# Substitutions in a minibinder against the major cold shock protein

The starting design is an 86-residue helical minibinder that lies across the β-strands of the major cold shock protein. All structures and binding effects described here come from computation, not from experiment.

Target sequence: MANGTVKWFNATKGFGFITSEDGQDLFAHFSSIQSDGFKSLDEDQKVEFDVEVGQRGPQAVNIRKA

Starting design: SAQEERDRRIIERLEEIMEEEVEEAKERLKKEASEEVLEELIDELIGLMGAYVYRATGGRISNAIIRAMNRLVDRHERILERIKAQ

Folding the sequences together gives this model.
């Protein structure tokens, strides 16, 4: 589990970037946000998330408002 | 500046990625011209661009790159809508 803030999010296209507390900007896709819990994210919104490392590198998943 | 030159090269690569994906998208949409396929193709581009920018920047992604990604995704959607309508 990690913490960070929303750097930028496009609700229409469902993607954005989260800056983690260690200063890394991580990609976030709408499919990684619980569809029944989050409709959108605002800039500077504090979030909790998990980091999943896949073939395309680390991404923020299981994103929720903190 | 060196950062501006790096961003420009990254944005040029993003444009190339989008152009390559248009060619694959044409074949997919000609076989099945549905909204679901269109959304899948847009999501695929977004994922590819996100992975590339993270790797190319070491996780420090400038606003210029973010704006370019957003513009290219919009352009890609418009291109795919025209293809789907044919």

The binder meets the target through helix 2, helix 3 and the loop between them. Its I46, V53, I61, I66, M69 and V73 cover an aromatic patch formed by the target's W8, F15, F17 and F27. Around this patch, the binder's loop hydrogen-bonds to target K7, Q24 and D25, helix 2 reaches target H29, R56 and P58, and helix 3 meets target N10 and K13.

Each round makes one or two substitutions in the baseline, the best design so far, and is judged against it. Substitutions always refer to binder residues.

## The aromatic patch and its polar border

Round 1 combines D43E and M69K. The binder's D43 hydrogen-bonds to target H29, and M69 rests on target F15 and F17. Predicted affinity decreases sharply, and the variant has no reliable bound pose. Placing a charged lysine against two phenyl rings is a plausible cause, but the longer acid at position 43 may also contribute.

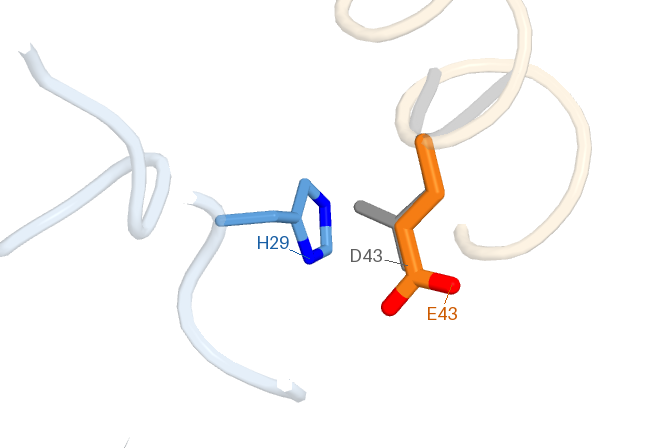
D43E near target H29, with the variant overlaid on the earlier pose, the old side chain in gray, the new one in orange and target residues in blue. Only one of the repeated predictions is pictured each time, with dashes for its possible hydrogen bonds; a bond that most other predictions lack is treated as absent in the text.

Round 2 pairs G59Y with D74Q. G59 makes a backbone-to-backbone hydrogen bond with target D25, while D74 forms a salt bridge with target K13. The variant ranks far lower, and its placement on the target is uncertain. Tyrosine may not suit a loop conformation available to glycine, and neutral glutamine cannot form a salt bridge. The two effects cannot be separated here.

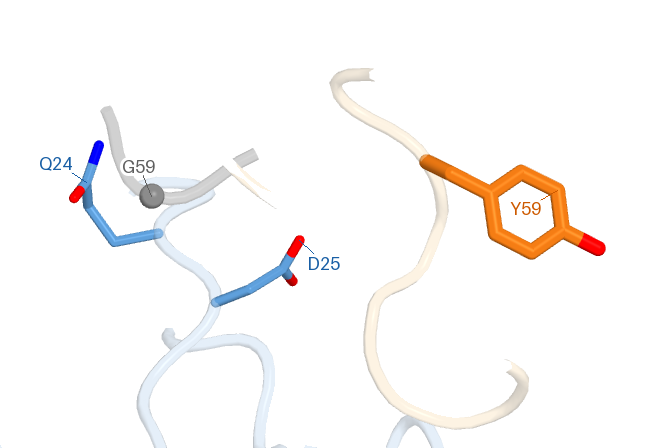
G59Y beside target Q24 and D25, with the variant overlaid on the earlier pose.

Round 3 introduces G58S and V73E. The backbone of G58 hydrogen-bonds to target Q24, and V73 lies against target K13 and F15. The pair underperforms in silico. S58 makes no persistent target contact, while E73 touches K13 and forms a salt bridge with it but leaves F15. The new charge pair apparently does not offset the losses.

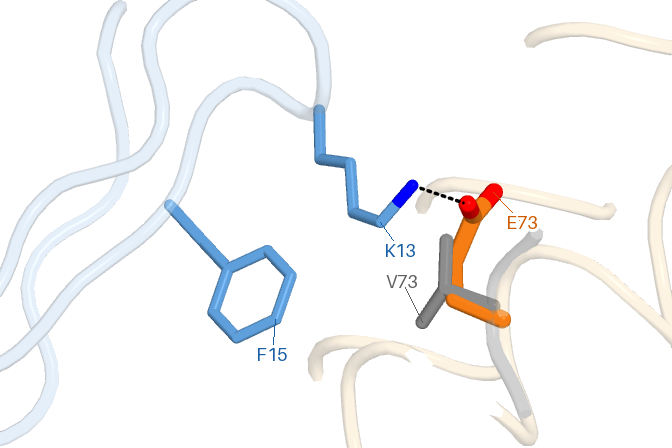
V73E with target K13 and F15.

In round 4, I66D replaces an isoleucine nestled among target K7, W8 and F17. The predicted effect is strongly negative. D66 forms a salt bridge with K7 and both touches and hydrogen-bonds to W8, but no longer reaches F17. Binder V53 also leaves F17, M69 leaves F15, and G58 loses its bond to target Q24. The new polar contacts seem a poor exchange for nonpolar cover of the rings.

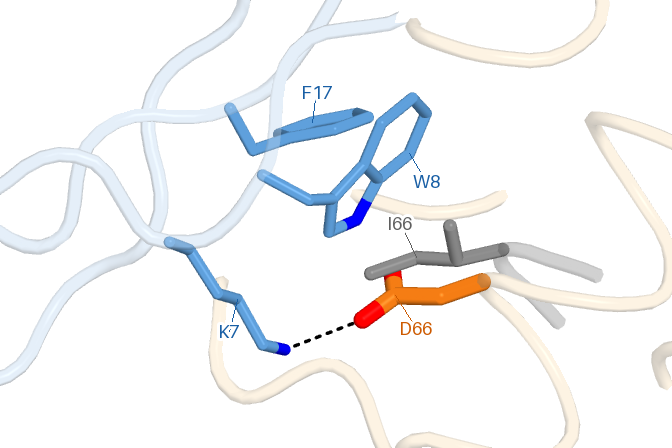
I66D with target K7, W8 and F17.

Round 5 tests V73E alone, again replacing the valine that touches target K13 and F15. It ranks lower. E73 stays against K13, this time without a salt bridge, and both the F15 contact and the bond from binder G58 to target Q24 disappear. V73E is thus unfavorable even without G58S, probably because glutamate is a poorer neighbor for a phenyl ring.

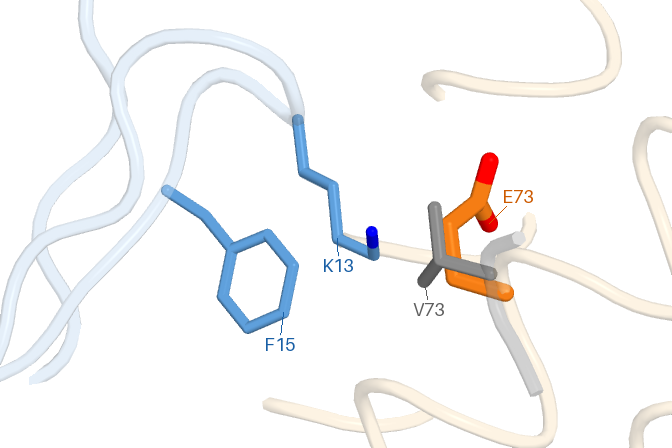
The single substitution V73E beside target K13 and F15.

## The rim at target K13 and R56, and the binder loop

Round 6 makes E77Y, changing a glutamate that forms a salt bridge with target K13. The substitution is predicted to impair binding. Y77 finds no lasting partner on the target, and binder V53 loses its contact with target F17. The ring apparently offers nothing to replace the charge pair.

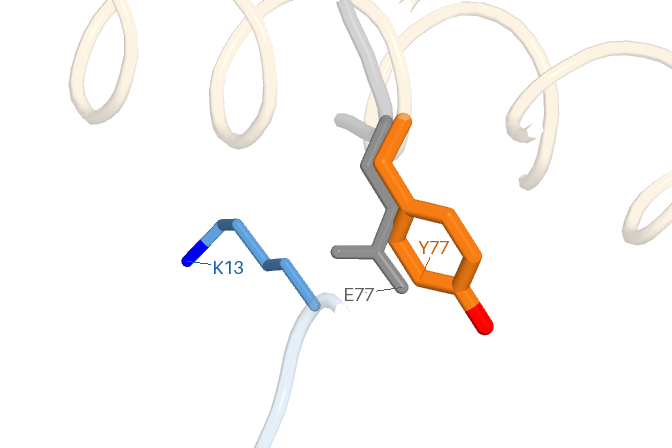
E77Y near target K13.

In round 7, L48V shortens a side chain that leans on target R56. Predicted affinity is essentially unchanged, and the baseline keeps leucine. V48 only grazes R56, but binder E44 gains a salt bridge with that arginine, which may compensate for the reduced packing.

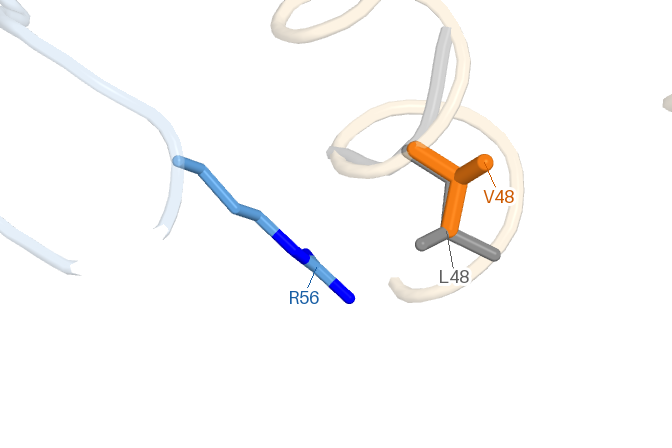
L48V beside target R56.

Round 8 tests I61G in the loop. I61 lies against target F17 and D25, and its backbone hydrogen-bonds to target K7 and D25. The variant underperforms by a wide margin in silico, with no dependable pose. Glycine retains the backbone groups, so the likely causes are the missing side chain over F17 and a more flexible loop.

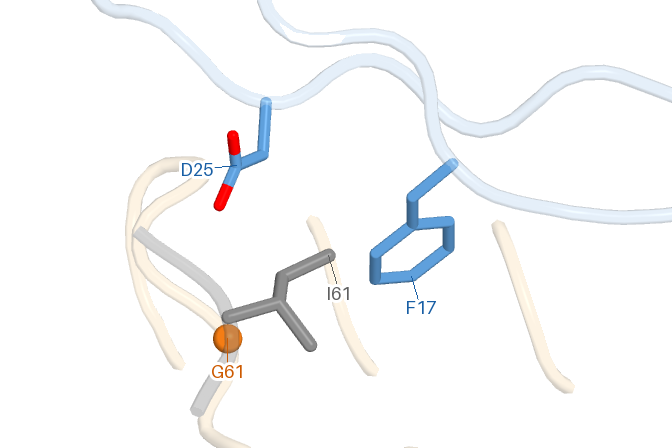
I61G with target F17 and D25.

Round 9 applies D74G to the aspartate paired with target K13. Predicted affinity decreases. G74 makes only marginal contact with the lysine. Loss of the salt bridge is a likely reason, although glycine also tends to destabilize helices.

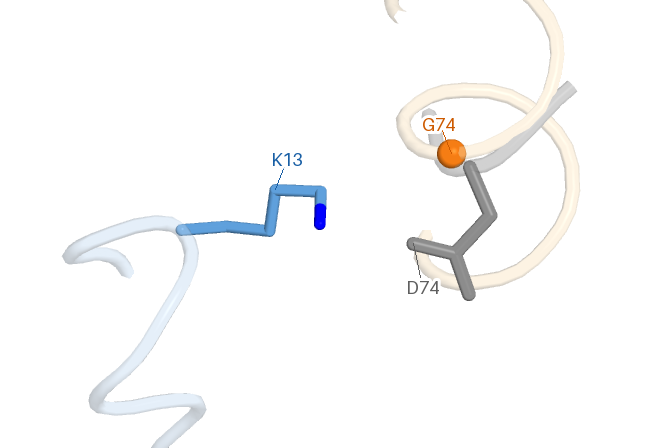
D74G near target K13.

In round 10, E44K reverses the charge of a residue that only brushes target R56. The predicted effect is negative. K44 is just as peripheral, so direct contacts do not explain the result. Longer-range repulsion between lysine and arginine is one possibility.

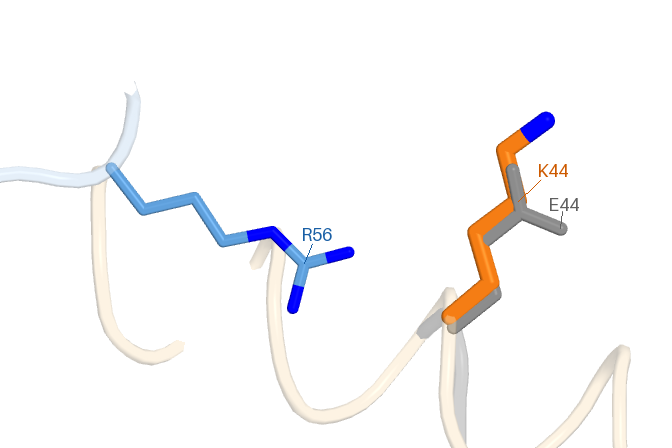
E44K near target R56.

## The surface around target K7, W8 and F17

Round 11 makes I66V, removing one carbon from the side chain that touches target K7, W8 and F17. The variant ranks lower. V66 keeps W8 and F17 but loses K7. Binder E77 now packs against target K13, whereas binder L48, V53 and M69 lose contact with target R56, F17 and F15, respectively. The smaller residue may change how the whole binder settles.

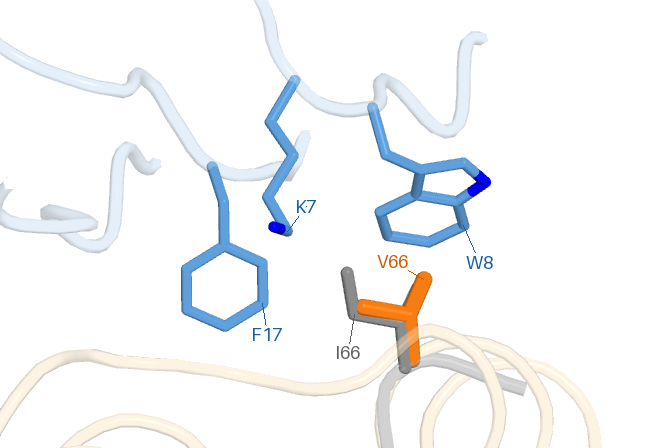
I66V with target K7, W8 and F17.

Round 12 places lysine at the same site among target K7, W8 and F17, as I66K. This is predicted to impair binding severely, and no clear pose emerges. Lysine would bring a positive charge close to K7. Taken with I66D, the result suggests that this site tolerates neither charge.

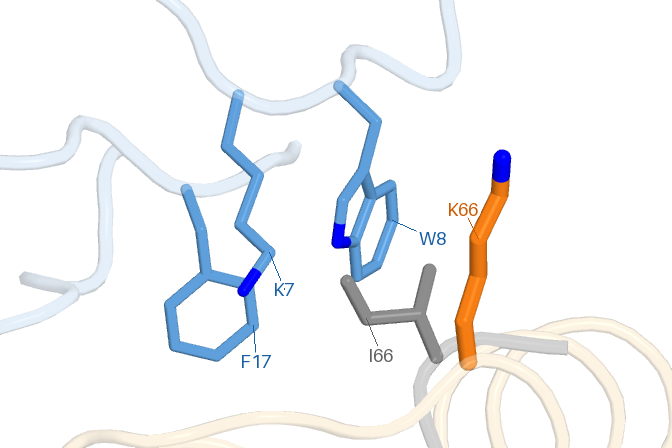
I66K with target K7, W8 and F17.

In round 13, V53T exchanges a methyl group for a hydroxyl on a side chain that rests on target F17. It underperforms in silico. T53 scarcely reaches the ring, although binder I46 gains contact with target H29. Since valine and threonine are similar in shape, the added polarity is the likely cause.

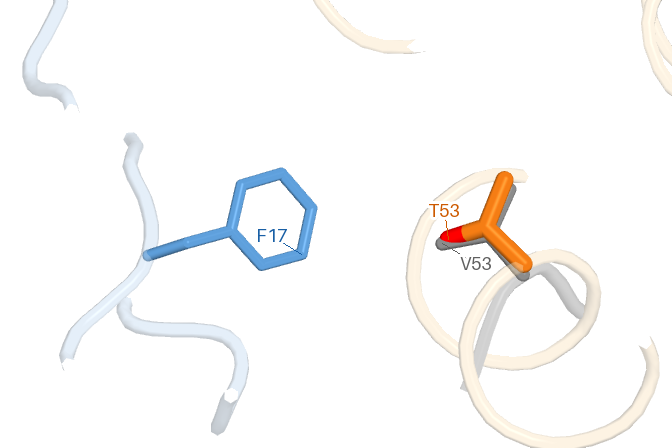
V53T beside target F17.

Round 14 tests I66L, substituting an isomer for the isoleucine against target K7, W8 and F17. Predicted affinity decreases. L66 touches all three residues, while binder G58 loses its hydrogen bond to target Q24. The local contacts do not explain the drop, but the four substitutions tested here together suggest that isoleucine's size and branching matter as well as its hydrophobicity.

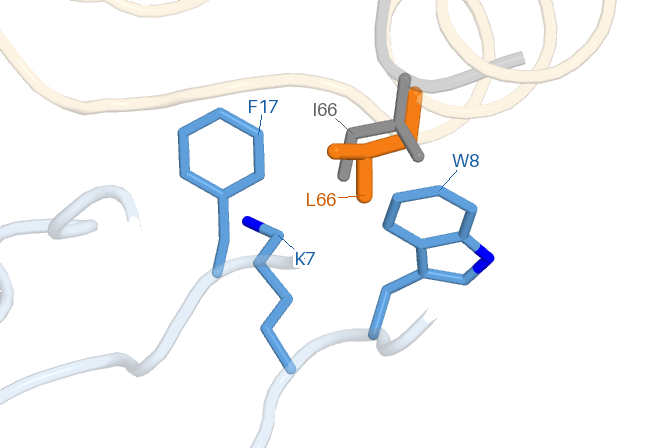
I66L with target K7, W8 and F17.

Round 15 introduces N63R in helix 3, where the asparagine makes only glancing contact with target K7. The variant outperforms the baseline in silico and replaces it. R63 lies along K7, hydrogen-bonds to its backbone and forms a salt bridge with the target's E43. Binder I46 also gains contact with target H29. Arginine's length probably lets it reach new polar partners without giving up any cover of the aromatic patch.

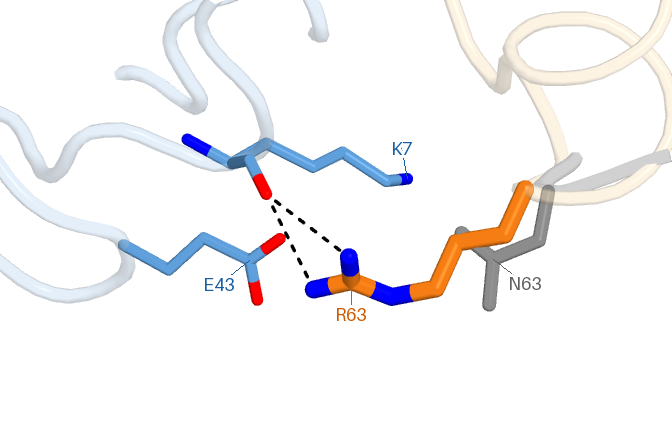
N63R with target K7 and E43.

## The binder loop and its flanking helices

Round 16 adds G59T and I66L to the baseline carrying R63. G59 shares a backbone hydrogen bond with target D25, and I66 touches target K7, W8 and F17. The combination ranks much lower. Both new residues preserve those contacts, but R63 loses its bond to the backbone of K7. The drop is larger than for I66L alone, so a β-branched threonine may strain the loop, though the baselines differ and G59T is not tested separately.

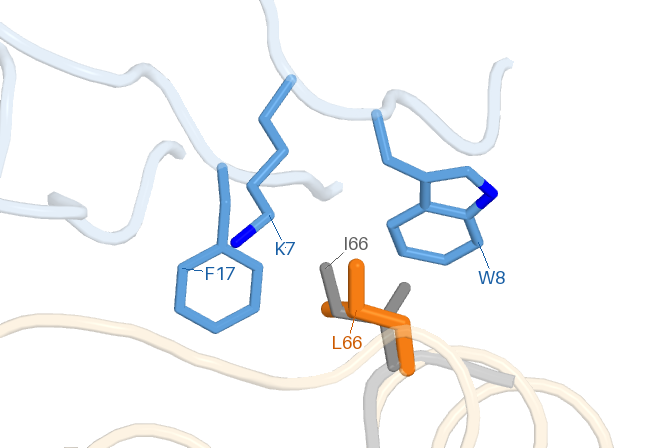
I66L in the variant that also carries G59T, with target K7, W8 and F17.

Round 17 combines D43G and E77I. In this baseline, binder D43 rests against target H29, and E77 is only loosely in contact with target K13. The predicted effect is large and negative. G43 merely skims target H29 and R56, while I77 packs against K13. Binder I46 leaves H29, M69 leaves target F15, and D74 loses its salt bridge with K13. Losses along both helices suggest a shifted fit, which cannot be assigned to either substitution alone.

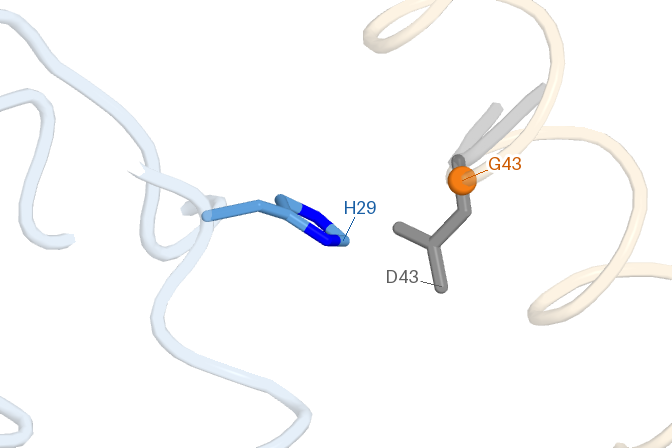
D43G near target H29.

Round 18 makes G50A and Y54F in helix 2. G50 hardly touches target F27, while Y54 hydrogen-bonds to target Q24 and lies against Q24 and P58. Predicted affinity increases substantially, and both substitutions enter the baseline. A50 now packs against F27. F54 retains the packing on Q24 and P58 without the hydrogen bond, and binder I46 loses contact with target H29. Alanine may fill a small gap and stabilize the helix, and phenylalanine may avoid the cost of burying a hydroxyl, but their separate contributions are unknown.

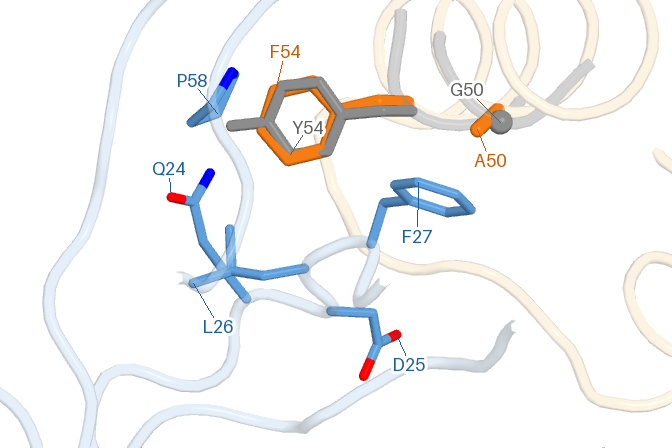
G50A and Y54F with target Q24, D25, L26, F27 and P58.

## The complete interface

The best design overall carries G50A, Y54F and N63R. It ranks far higher than the starting design, and its interface is predicted with confidence.

Final design: SAQEERDRRIIERLEEIMEEEVEEAKERLKKEASEEVLEELIDELIGLMAAYVFRATGGRISRAIIRAMNRLVDRHERILERIKAQ

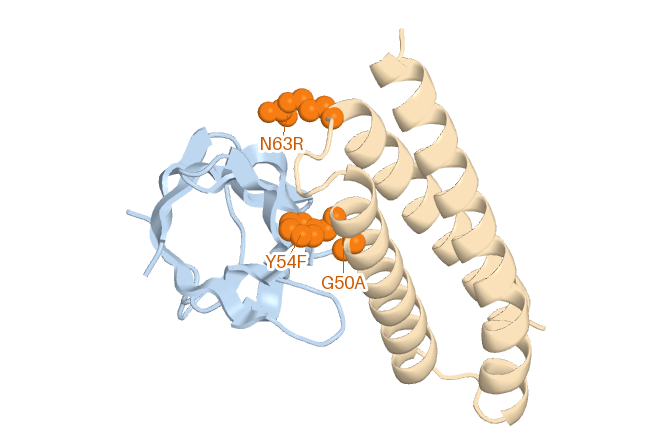
The final complex, with the target in pale blue, the binder in pale orange and the side chains that differ from the start as orange spheres.

The predictions favor close, nonpolar cover of the target's W8, F15, F17 and F27, supplied by binder I46, A50, V53, I61, I66 and M69. Isoleucine is preferred at position 66 over every alternative tested, and position 61 appears to need its side chain. Valine is favored over threonine at 53 and over glutamate at 73. Alanine at 50 and phenylalanine at 54 are favored as a pair, facing target F27, Q24 and P58.

At the border, the predictions favor polar groups matched to the target: arginine at binder position 63 for target E43 and the K7 backbone, and aspartate at 74 for target K13. Binder D43 and G59, which hydrogen-bond to target H29 and D25, are reasonable to retain, although each is changed only alongside another substitution. Position 48 accepts leucine or valine. The changes to avoid, on this computed evidence, are charged or polar side chains on the aromatic patch, even when they gain a salt bridge, removal of the acids near target K13, and lysine at binder position 44 near target R56.